Researcher: A tryptophan near the C terminus stands out on this target, a YbaB/EbfC family nucleoid-associated protein from unclassified Candidatus Peregrinibacteria.

The target sequence is: MSVHMGLFDKAKNVYSIQKQAKAIKNELKKIHIEAESDGMKITMSGEQDFIECALTDELWTELTSSPYGKKKLGELFVKVAQKAVKKAQEIGSAKMKNIWGQLGG

The starting nanobody is: QVQLQESGGGLVEAGGSLRLSCLGSGLTFRNGFMGWFRQAPGKEREFVASIDLYDGDTNYADSVKGRFTISRDNAKNTVYLQMSSLKPEDTAVYYCAGFLIKELFVWGQGTQVTVSS

Predicted complex (target, then binder):
């Protein structure tokens, strides 16, 4: 008997699969990922929602004392945000693979 | 709201090939798993194949290994099942399913595949 023992082996029990998926998503909501560069820190959830963007006083002083401060702020945000997204994607994939592997998939 | 829609089912002779598609709407394929299940007359729904949308990692039921290939095109929000060397026992309704990072587990409506001898 080579029946699959994973999450999808319970396909006829849709409610059980949905409950497990909801538990995993609730766990991902609790995970906070931080990415930081050059005085900017962005916090993101494991579900890849942005939570916070924080600047150090030093960065703020640098930005507000430069005629190019607005451009630097925008460029820095894109850099740090992309870093945060990549980390969140990696953590999310690893988490879901672990659960998938436990279910024999 | 998230919806999955299968297509590509039909009648095919034993030994033949068929390609199923699953189009997602109301979602973006980034992280999660997409897969295919099937249900033959008088049988319970069973796992066929899955793919990790992030890195492309695949898994297959023993009964289809070497004959079926799952793939995805994240830009098109579409997952494919290439079925080859089809047998009468592959006859079933094929369902697309998704376990996505921001959504609950999602099912499609199913597409009939009939393999004649």
């Amino acid at each position: 008997m080579s029946v699959h023992m994973g999450l999808f082996d319970k396909a006829k029990n849709v409610y059980s699969i949905q409950k497990q998926a909801k538990a995993i998503k609730n766990e991902l909501k609790k995970i906070h990922i931080e990415a930081e560069s050059d005085g900017m820190k962005i916090t993101m959830s494991g579900e890849q929602d942005f939570i916070e963007c924080a600047l150090t006083d030093e960065l703020w002083t640098e930005l507000t004392s430069s005629p190019y401060g607005k451009k630097k702020l925008g460029e820095l945000f894109v850099k740090v945000a992309q870093k945060a997204v990549k980390k969140a994607q990696e953590i999310g994939s690893a988490k879901m693979k672990n659960i998938w592997g436990q279910l024999g998939g | 709201q998230v919806q999955l829609q299968e297509s590509g089912g039909g009648l095919v002779e034993a030994g033949g090939s068929l390609r199923l598609s699953c189009l997602g709407s109301g979602l973006t394929f980034r992280n999660g798993f997409m897969g295919w299940f099937r249900q033959a007359p008088g049988k319970e729904r069973e796992f066929v194949a899955s793919i990790d949308l992030y890195d492309g990692d695949t898994n297959y039921a023993d009964s289809v290994k070497g004959r079926f290939t799952i793939s995805r095109d994240n830009a098109k929000n579409t997952v494919y099942l290439q079925m080859s060397s089809l047998k009468p026992e592959d006859t079933a309704v094929y369902y697309c399913a998704g376990f996505l990072i921001k959504e609950l587990f999602v099912w499609g409506q199913g597409t009939q595949v009939t393999v004649s001898s």

How do the two meet?

Modeller: That tryptophan, target W100, lies against binder F33 and S50. CDR1 and CDR2 follow the target helix from Q89 to W100, while CDR3 reaches another helix around K25 and the loop around Q48. The structures are computed, and every effect described is a model's rating of the interface, not a measurement. Each design is compared with the baseline, the best one so far.

Researcher: In CDR3, I101 rests on target M96, and its backbone hydrogen-bonds to target K25. What does I101→V do?

Modeller: Essentially no change is predicted, so isoleucine stays. Valine lies against target E47 instead, and that contact may make up for those it loses.

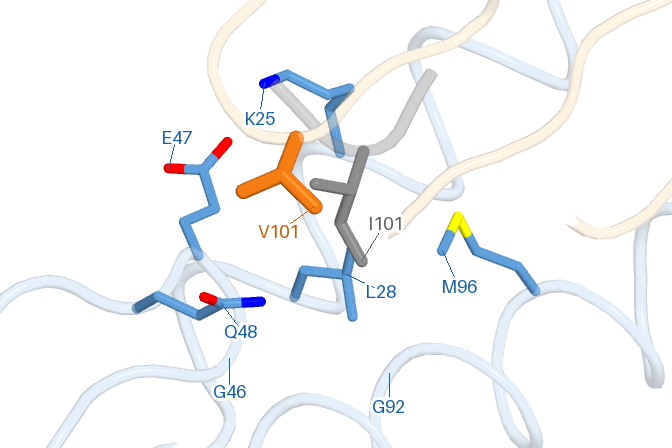
I101→V near target K25, E47 and M96, with the old side chain gray, the new one orange and target residues blue. Only one of the repeated predictions is pictured each time, with dashes for its possible hydrogen bonds; the discussion ignores those that don't recur across predictions.

Researcher: Y54 in CDR2 covers target Q89, E90 and S93. What about Y54→K?

Modeller: The calculation disfavors it, and the nanobody can no longer be placed with confidence. Lysine could in principle pair with target E90, but a flexible chain may be a poor substitute for a broad ring against the helix.

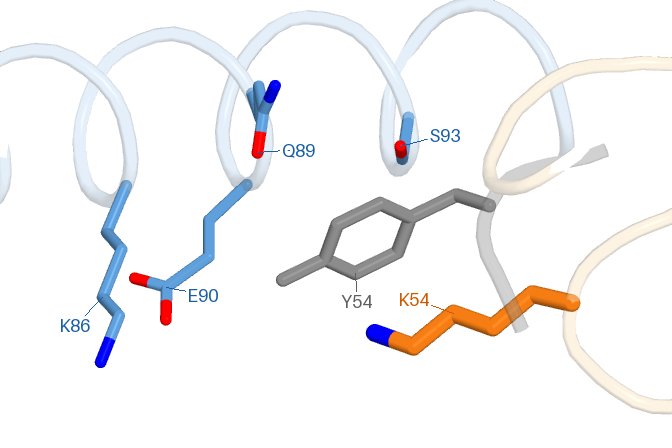
Y54→K beside target K86, Q89, E90 and S93.

Researcher: And the opposite charge against those three residues, Y54→E?

Modeller: That is expected to hurt too, and it yields no reliable arrangement to inspect. With both charges disfavored, losing the ring is the simpler explanation.

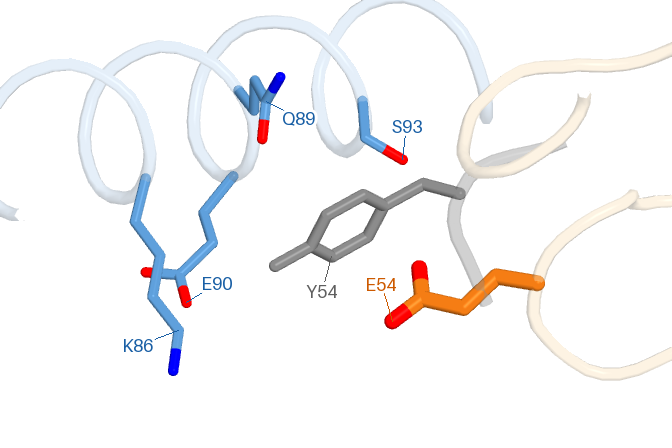
Y54→E with target K86, Q89, E90 and S93.

Researcher: Also in CDR2, D52 hydrogen-bonds to target S93 and forms a salt bridge with target K97. How does D52→Y fare?

Modeller: It is disfavored, and the modelled complex is too uncertain to give contacts. Tyrosine removes the negative charge and probably crowds a spot suited to a short polar group.

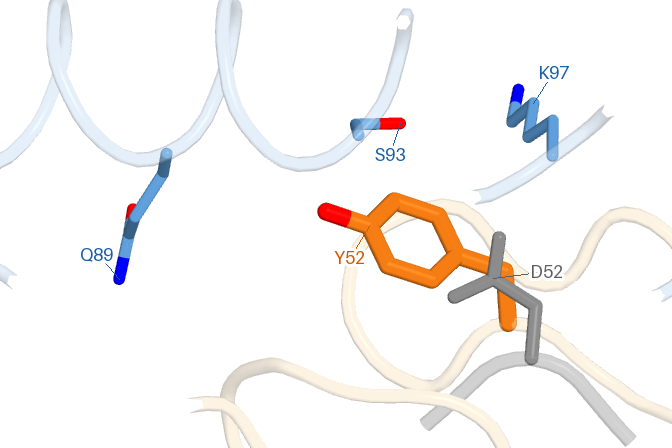
D52→Y near target Q89, S93 and K97.

Researcher: Back at I101, between target K25 and M96, what happens with I101→S?

Modeller: The prediction stays about level, and the baseline stands. Serine only grazes target K25, and binder N31 loses its hydrogen bond to target Q48. Perhaps in compensation, the backbone of binder K102 bonds to K25, and binder F47 gains contact with target L103 and G104.

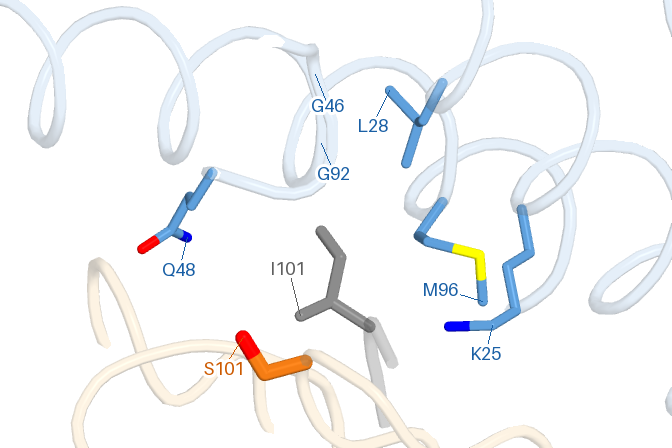
I101→S among target K25, L28, Q48 and M96.

Researcher: N59 in CDR2 touches G105, the target's terminal residue. What does N59→A give?

Modeller: A neutral result, which is not carried forward. Alanine hardly reaches G105, suggesting that this contact at the edge contributes little.

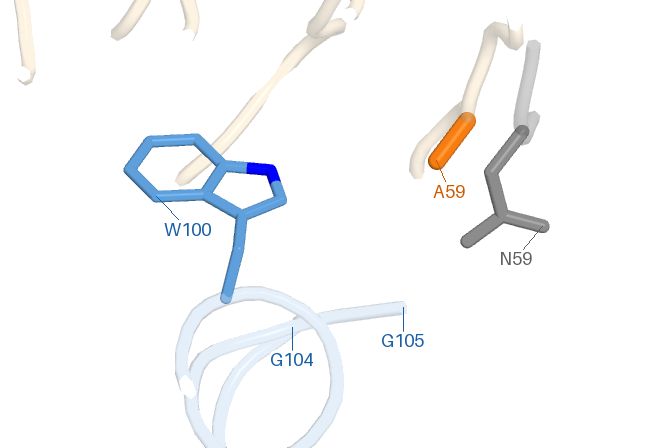
N59→A near target W100, G104 and G105.

Researcher: G32 in CDR1 just brushes target M96. What about G32→R?

Modeller: This mutation is expected to hurt. No trustworthy placement emerges, so the cause is uncertain. The loop may lack room for arginine, or may need a backbone shape that glycine adopts more easily.

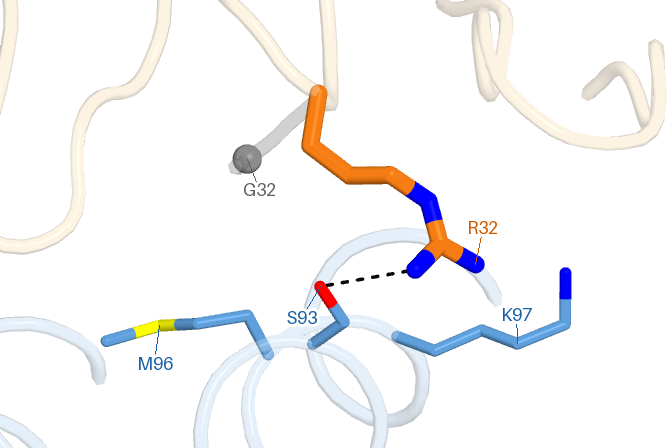
G32→R beside target S93, M96 and K97.

Researcher: D57 in CDR2 makes a salt bridge with target K97. How does D57→S compare?

Modeller: The calculation has no real preference, so aspartate remains. Serine keeps only a faint contact with K97. In the baseline, binder D52 and D55 also pair with that lysine, which may make a third acid dispensable.

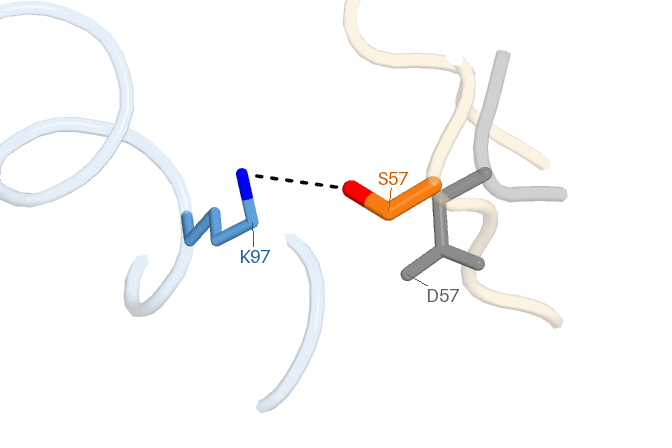
D57→S next to target K97.

Researcher: N31 in CDR1 lies against target Q89 and hydrogen-bonds to its backbone and to target Q48. What does N31→K do?

Modeller: It is disfavored by the calculation, which leaves the binder's position uncertain. A short amide can link the target's loop and helix, whereas lysine is probably too long to do so, and its side chain cannot accept a hydrogen bond.

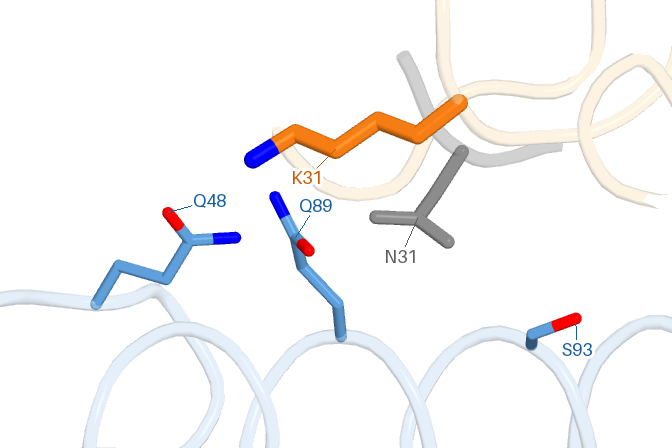
N31→K with target Q48, Q89 and S93.

Researcher: What if Y54, over target Q89, E90 and S93, becomes an uncharged amide, Y54→Q?

Modeller: Glutamine is expected to hurt, again without a dependable structure. Added charge therefore seems unlikely to be the whole problem at this position.

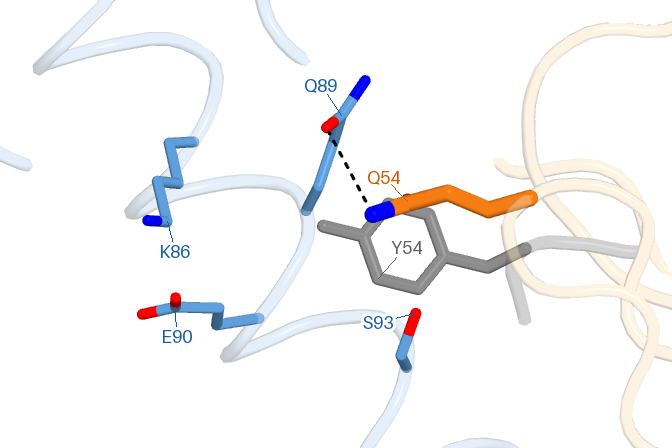
Y54→Q alongside target K86, Q89, E90 and S93.

Researcher: And a short acid on the same patch, Y54→D?

Modeller: The calculation disfavors it and offers no credible docking. Aspartate presumably covers too little of the surface that tyrosine spans.

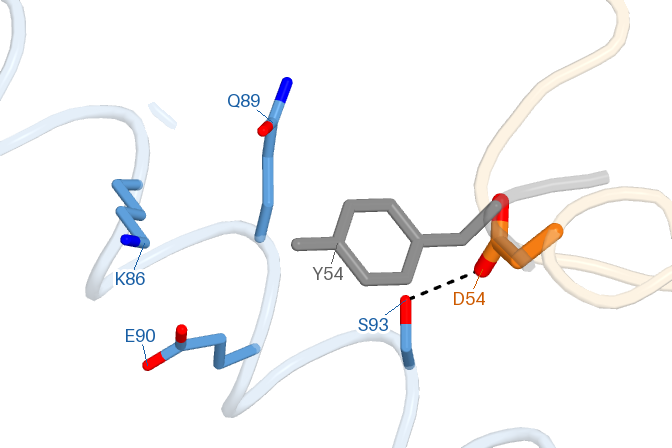
Y54→D near target K86, Q89, E90 and S93.

Researcher: L104 in CDR3 leans on target K22 and K25. How does L104→D fare?

Modeller: It is expected to help, and this design becomes the baseline. Aspartate itself only skims K25, but new contacts appear elsewhere: binder F47 with target L103, binder F99 with target K25, and binder K102 with target Q48. An acid plausibly suits the neighbouring lysines better than leucine does, although this model shows no salt bridge from it.

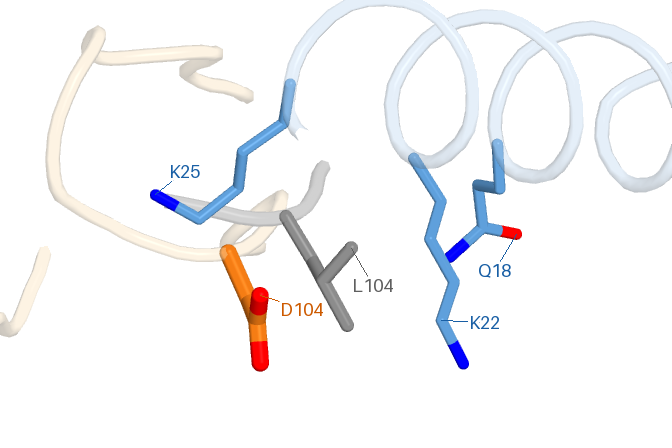
L104→D beside target Q18, K22 and K25.

Researcher: In that baseline, CDR3's K102 touches target Q48, pairs with target D49 and bonds through its backbone to target K25. What about K102→R?

Modeller: Neither is clearly favored, so lysine is kept. Arginine preserves the D49 salt bridge and hydrogen-bonds to the backbone of target E47 and Q48. Either positive side chain appears adequate.

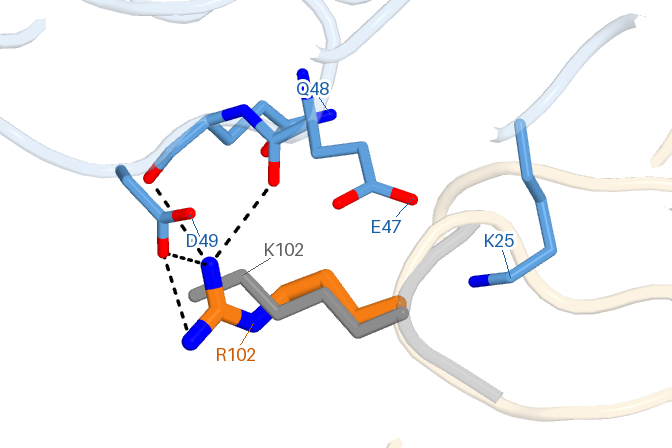
K102→R with target K25, E47, Q48 and D49.

Researcher: What does Y54→F do, at the contact with target Q89, E90 and S93?

Modeller: It makes little predicted difference, and tyrosine stays. Phenylalanine covers the same three residues. Given that lysine, glutamate, glutamine and aspartate are all disfavored, this suggests that the ring matters and the hydroxyl is optional.

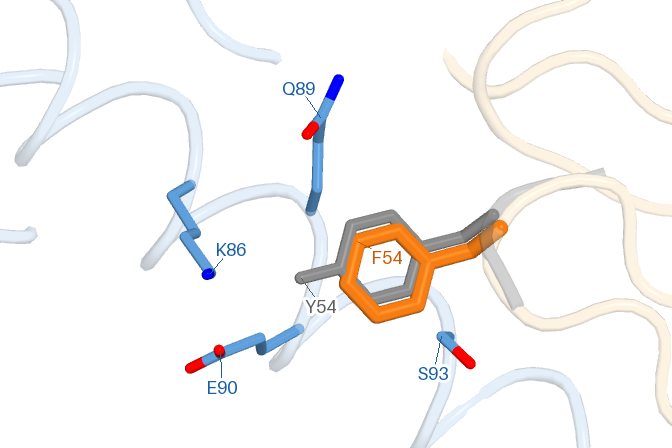
Y54→F beside target K86, Q89, E90 and S93.

Researcher: F99 in CDR3 sits against target A21, K25 and M96. How does F99→Y compare?

Modeller: It comes out about even and is not adopted. Tyrosine keeps those contacts, while binder F47 loses touch with target W100. The hydroxyl seems tolerated without adding anything useful.

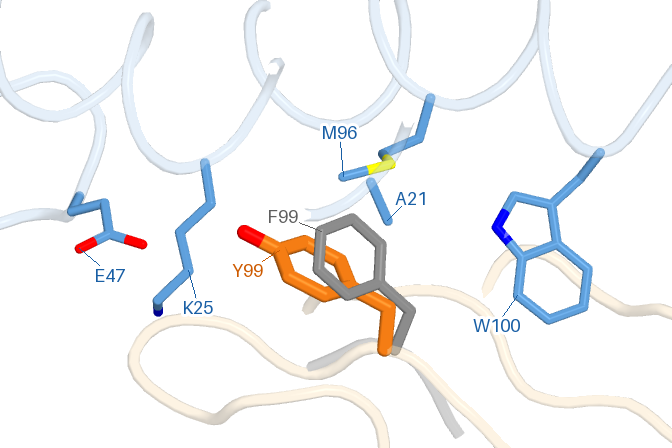
F99→Y among target A21, K25, M96 and W100.

Researcher: F33 in CDR1 presses on target M96, K97 and W100. What happens with F33→Q?

Modeller: The calculation favors it strongly, and it joins L104→D in the baseline. Glutamine keeps all three contacts, reaches target I99 and hydrogen-bonds to W100. Binder S50 also gains a hydrogen bond to W100, and binder D52 and D57 settle against K97. There are losses as well: D52's salt bridge, binder F37's contact with target V14, and binder K102's with target Q48. A slimmer, flexible side chain probably lets the tryptophan seat better while offering it a polar partner.

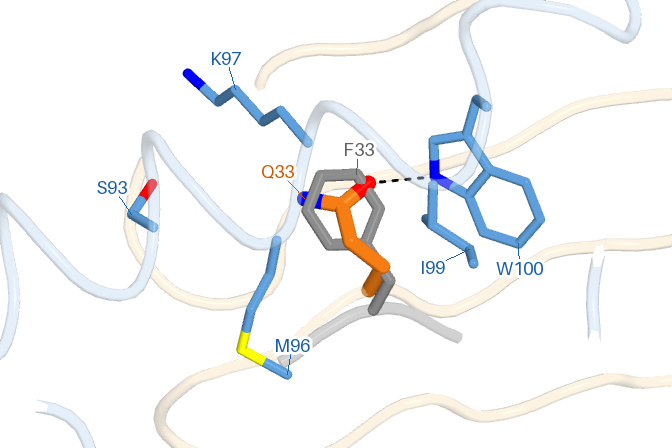
F33→Q with target M96, K97, I99 and W100.

Researcher: Next door, G32 is still in light contact with target M96. What about G32→I?

Modeller: That is expected to hurt badly. Isoleucine finds no consistent partner on the target. Binder N31 loses its bond to target Q48, and binder Q33 loses target K97 and I99. Gains elsewhere, including binder D52's salt bridge to K97 and a bond from binder Y54 to target E90, do not compensate. As with arginine, a bulky residue here probably distorts CDR1.

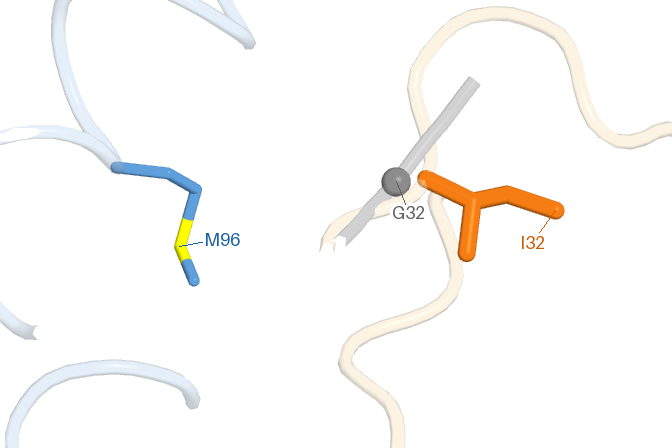
G32→I near target M96.

Researcher: S50 in CDR2 now both touches and hydrogen-bonds to target W100. What does S50→T do?

Modeller: Threonine is disfavored. It still touches W100 but loses the hydrogen bond, while binder Q33 slips off target I99 and several CDR3 contacts rearrange. The extra methyl may keep the hydroxyl from pointing where serine's does.

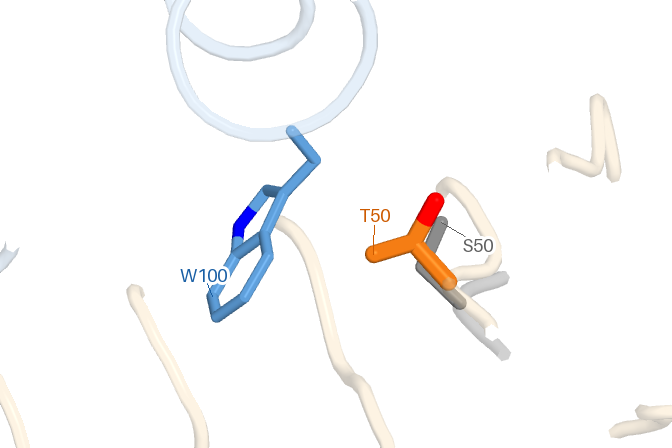
S50→T next to target W100.

Researcher: D52 now lies against target K97 and still hydrogen-bonds to target S93. How does D52→S fare?

Modeller: It is heavily disfavored by the calculation. Serine scarcely reaches either residue. Binder N31 loses its bond to target Q48, and binder Q33 loses both its bond to target W100 and its contact with target I99, although binder F105 gains contact with W100. Since tyrosine is also disfavored here, aspartate's size and hydrogen bonding may keep CDR1 and CDR2 aligned on the helix.

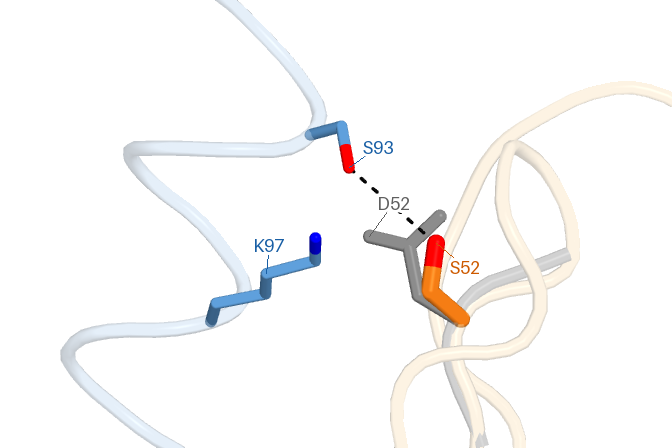
D52→S beside target S93 and K97.

Researcher: Which design is best overall?

Modeller: It is F33→Q/L104→D, which the calculation strongly favors over the start. Its predicted interface is moderately confident, and in it binder D104 does form a salt bridge with target K25.

Its sequence is: QVQLQESGGGLVEAGGSLRLSCLGSGLTFRNGQMGWFRQAPGKEREFVASIDLYDGDTNYADSVKGRFTISRDNAKNTVYLQMSSLKPEDTAVYYCAGFLIKEDFVWGQGTQVTVSS

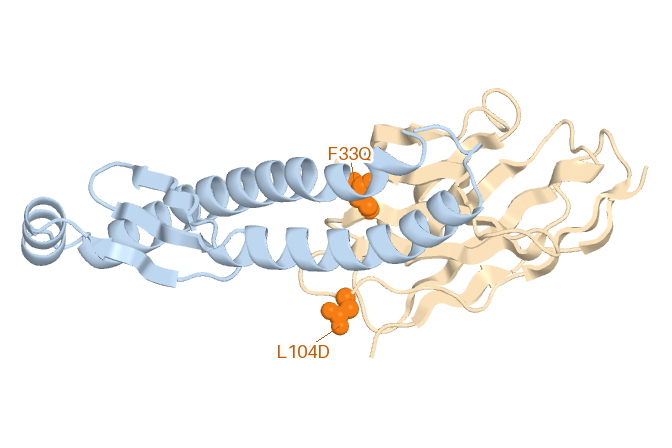
The whole final complex, with the target pale blue, the binder pale orange and the side chains of F33→Q/L104→D as orange spheres.

Researcher: So what does this target want from a binder?

Modeller: Around target W100, the predictions favor slim hydrogen-bonding partners: glutamine at binder position 33 and serine at 50. Along the same helix, they favor aspartate at 52 for target S93 and K97, an aromatic ring at 54 over target Q89 and E90, and asparagine at 31 reaching target Q48, with glycine beside it at 32. In CDR3, they favor aspartate over leucine at 104, near target K25. They accept phenylalanine or tyrosine at 99, and lysine or arginine at 102, opposite target D49.

Binder positions 57, 59 and 101 appear to tolerate smaller side chains, at least singly in the starting design. The predictions argue against bulk at 32, lysine at 31, threonine at 50, tyrosine or serine at 52, and trading the ring at 54 for a charged or amide side chain.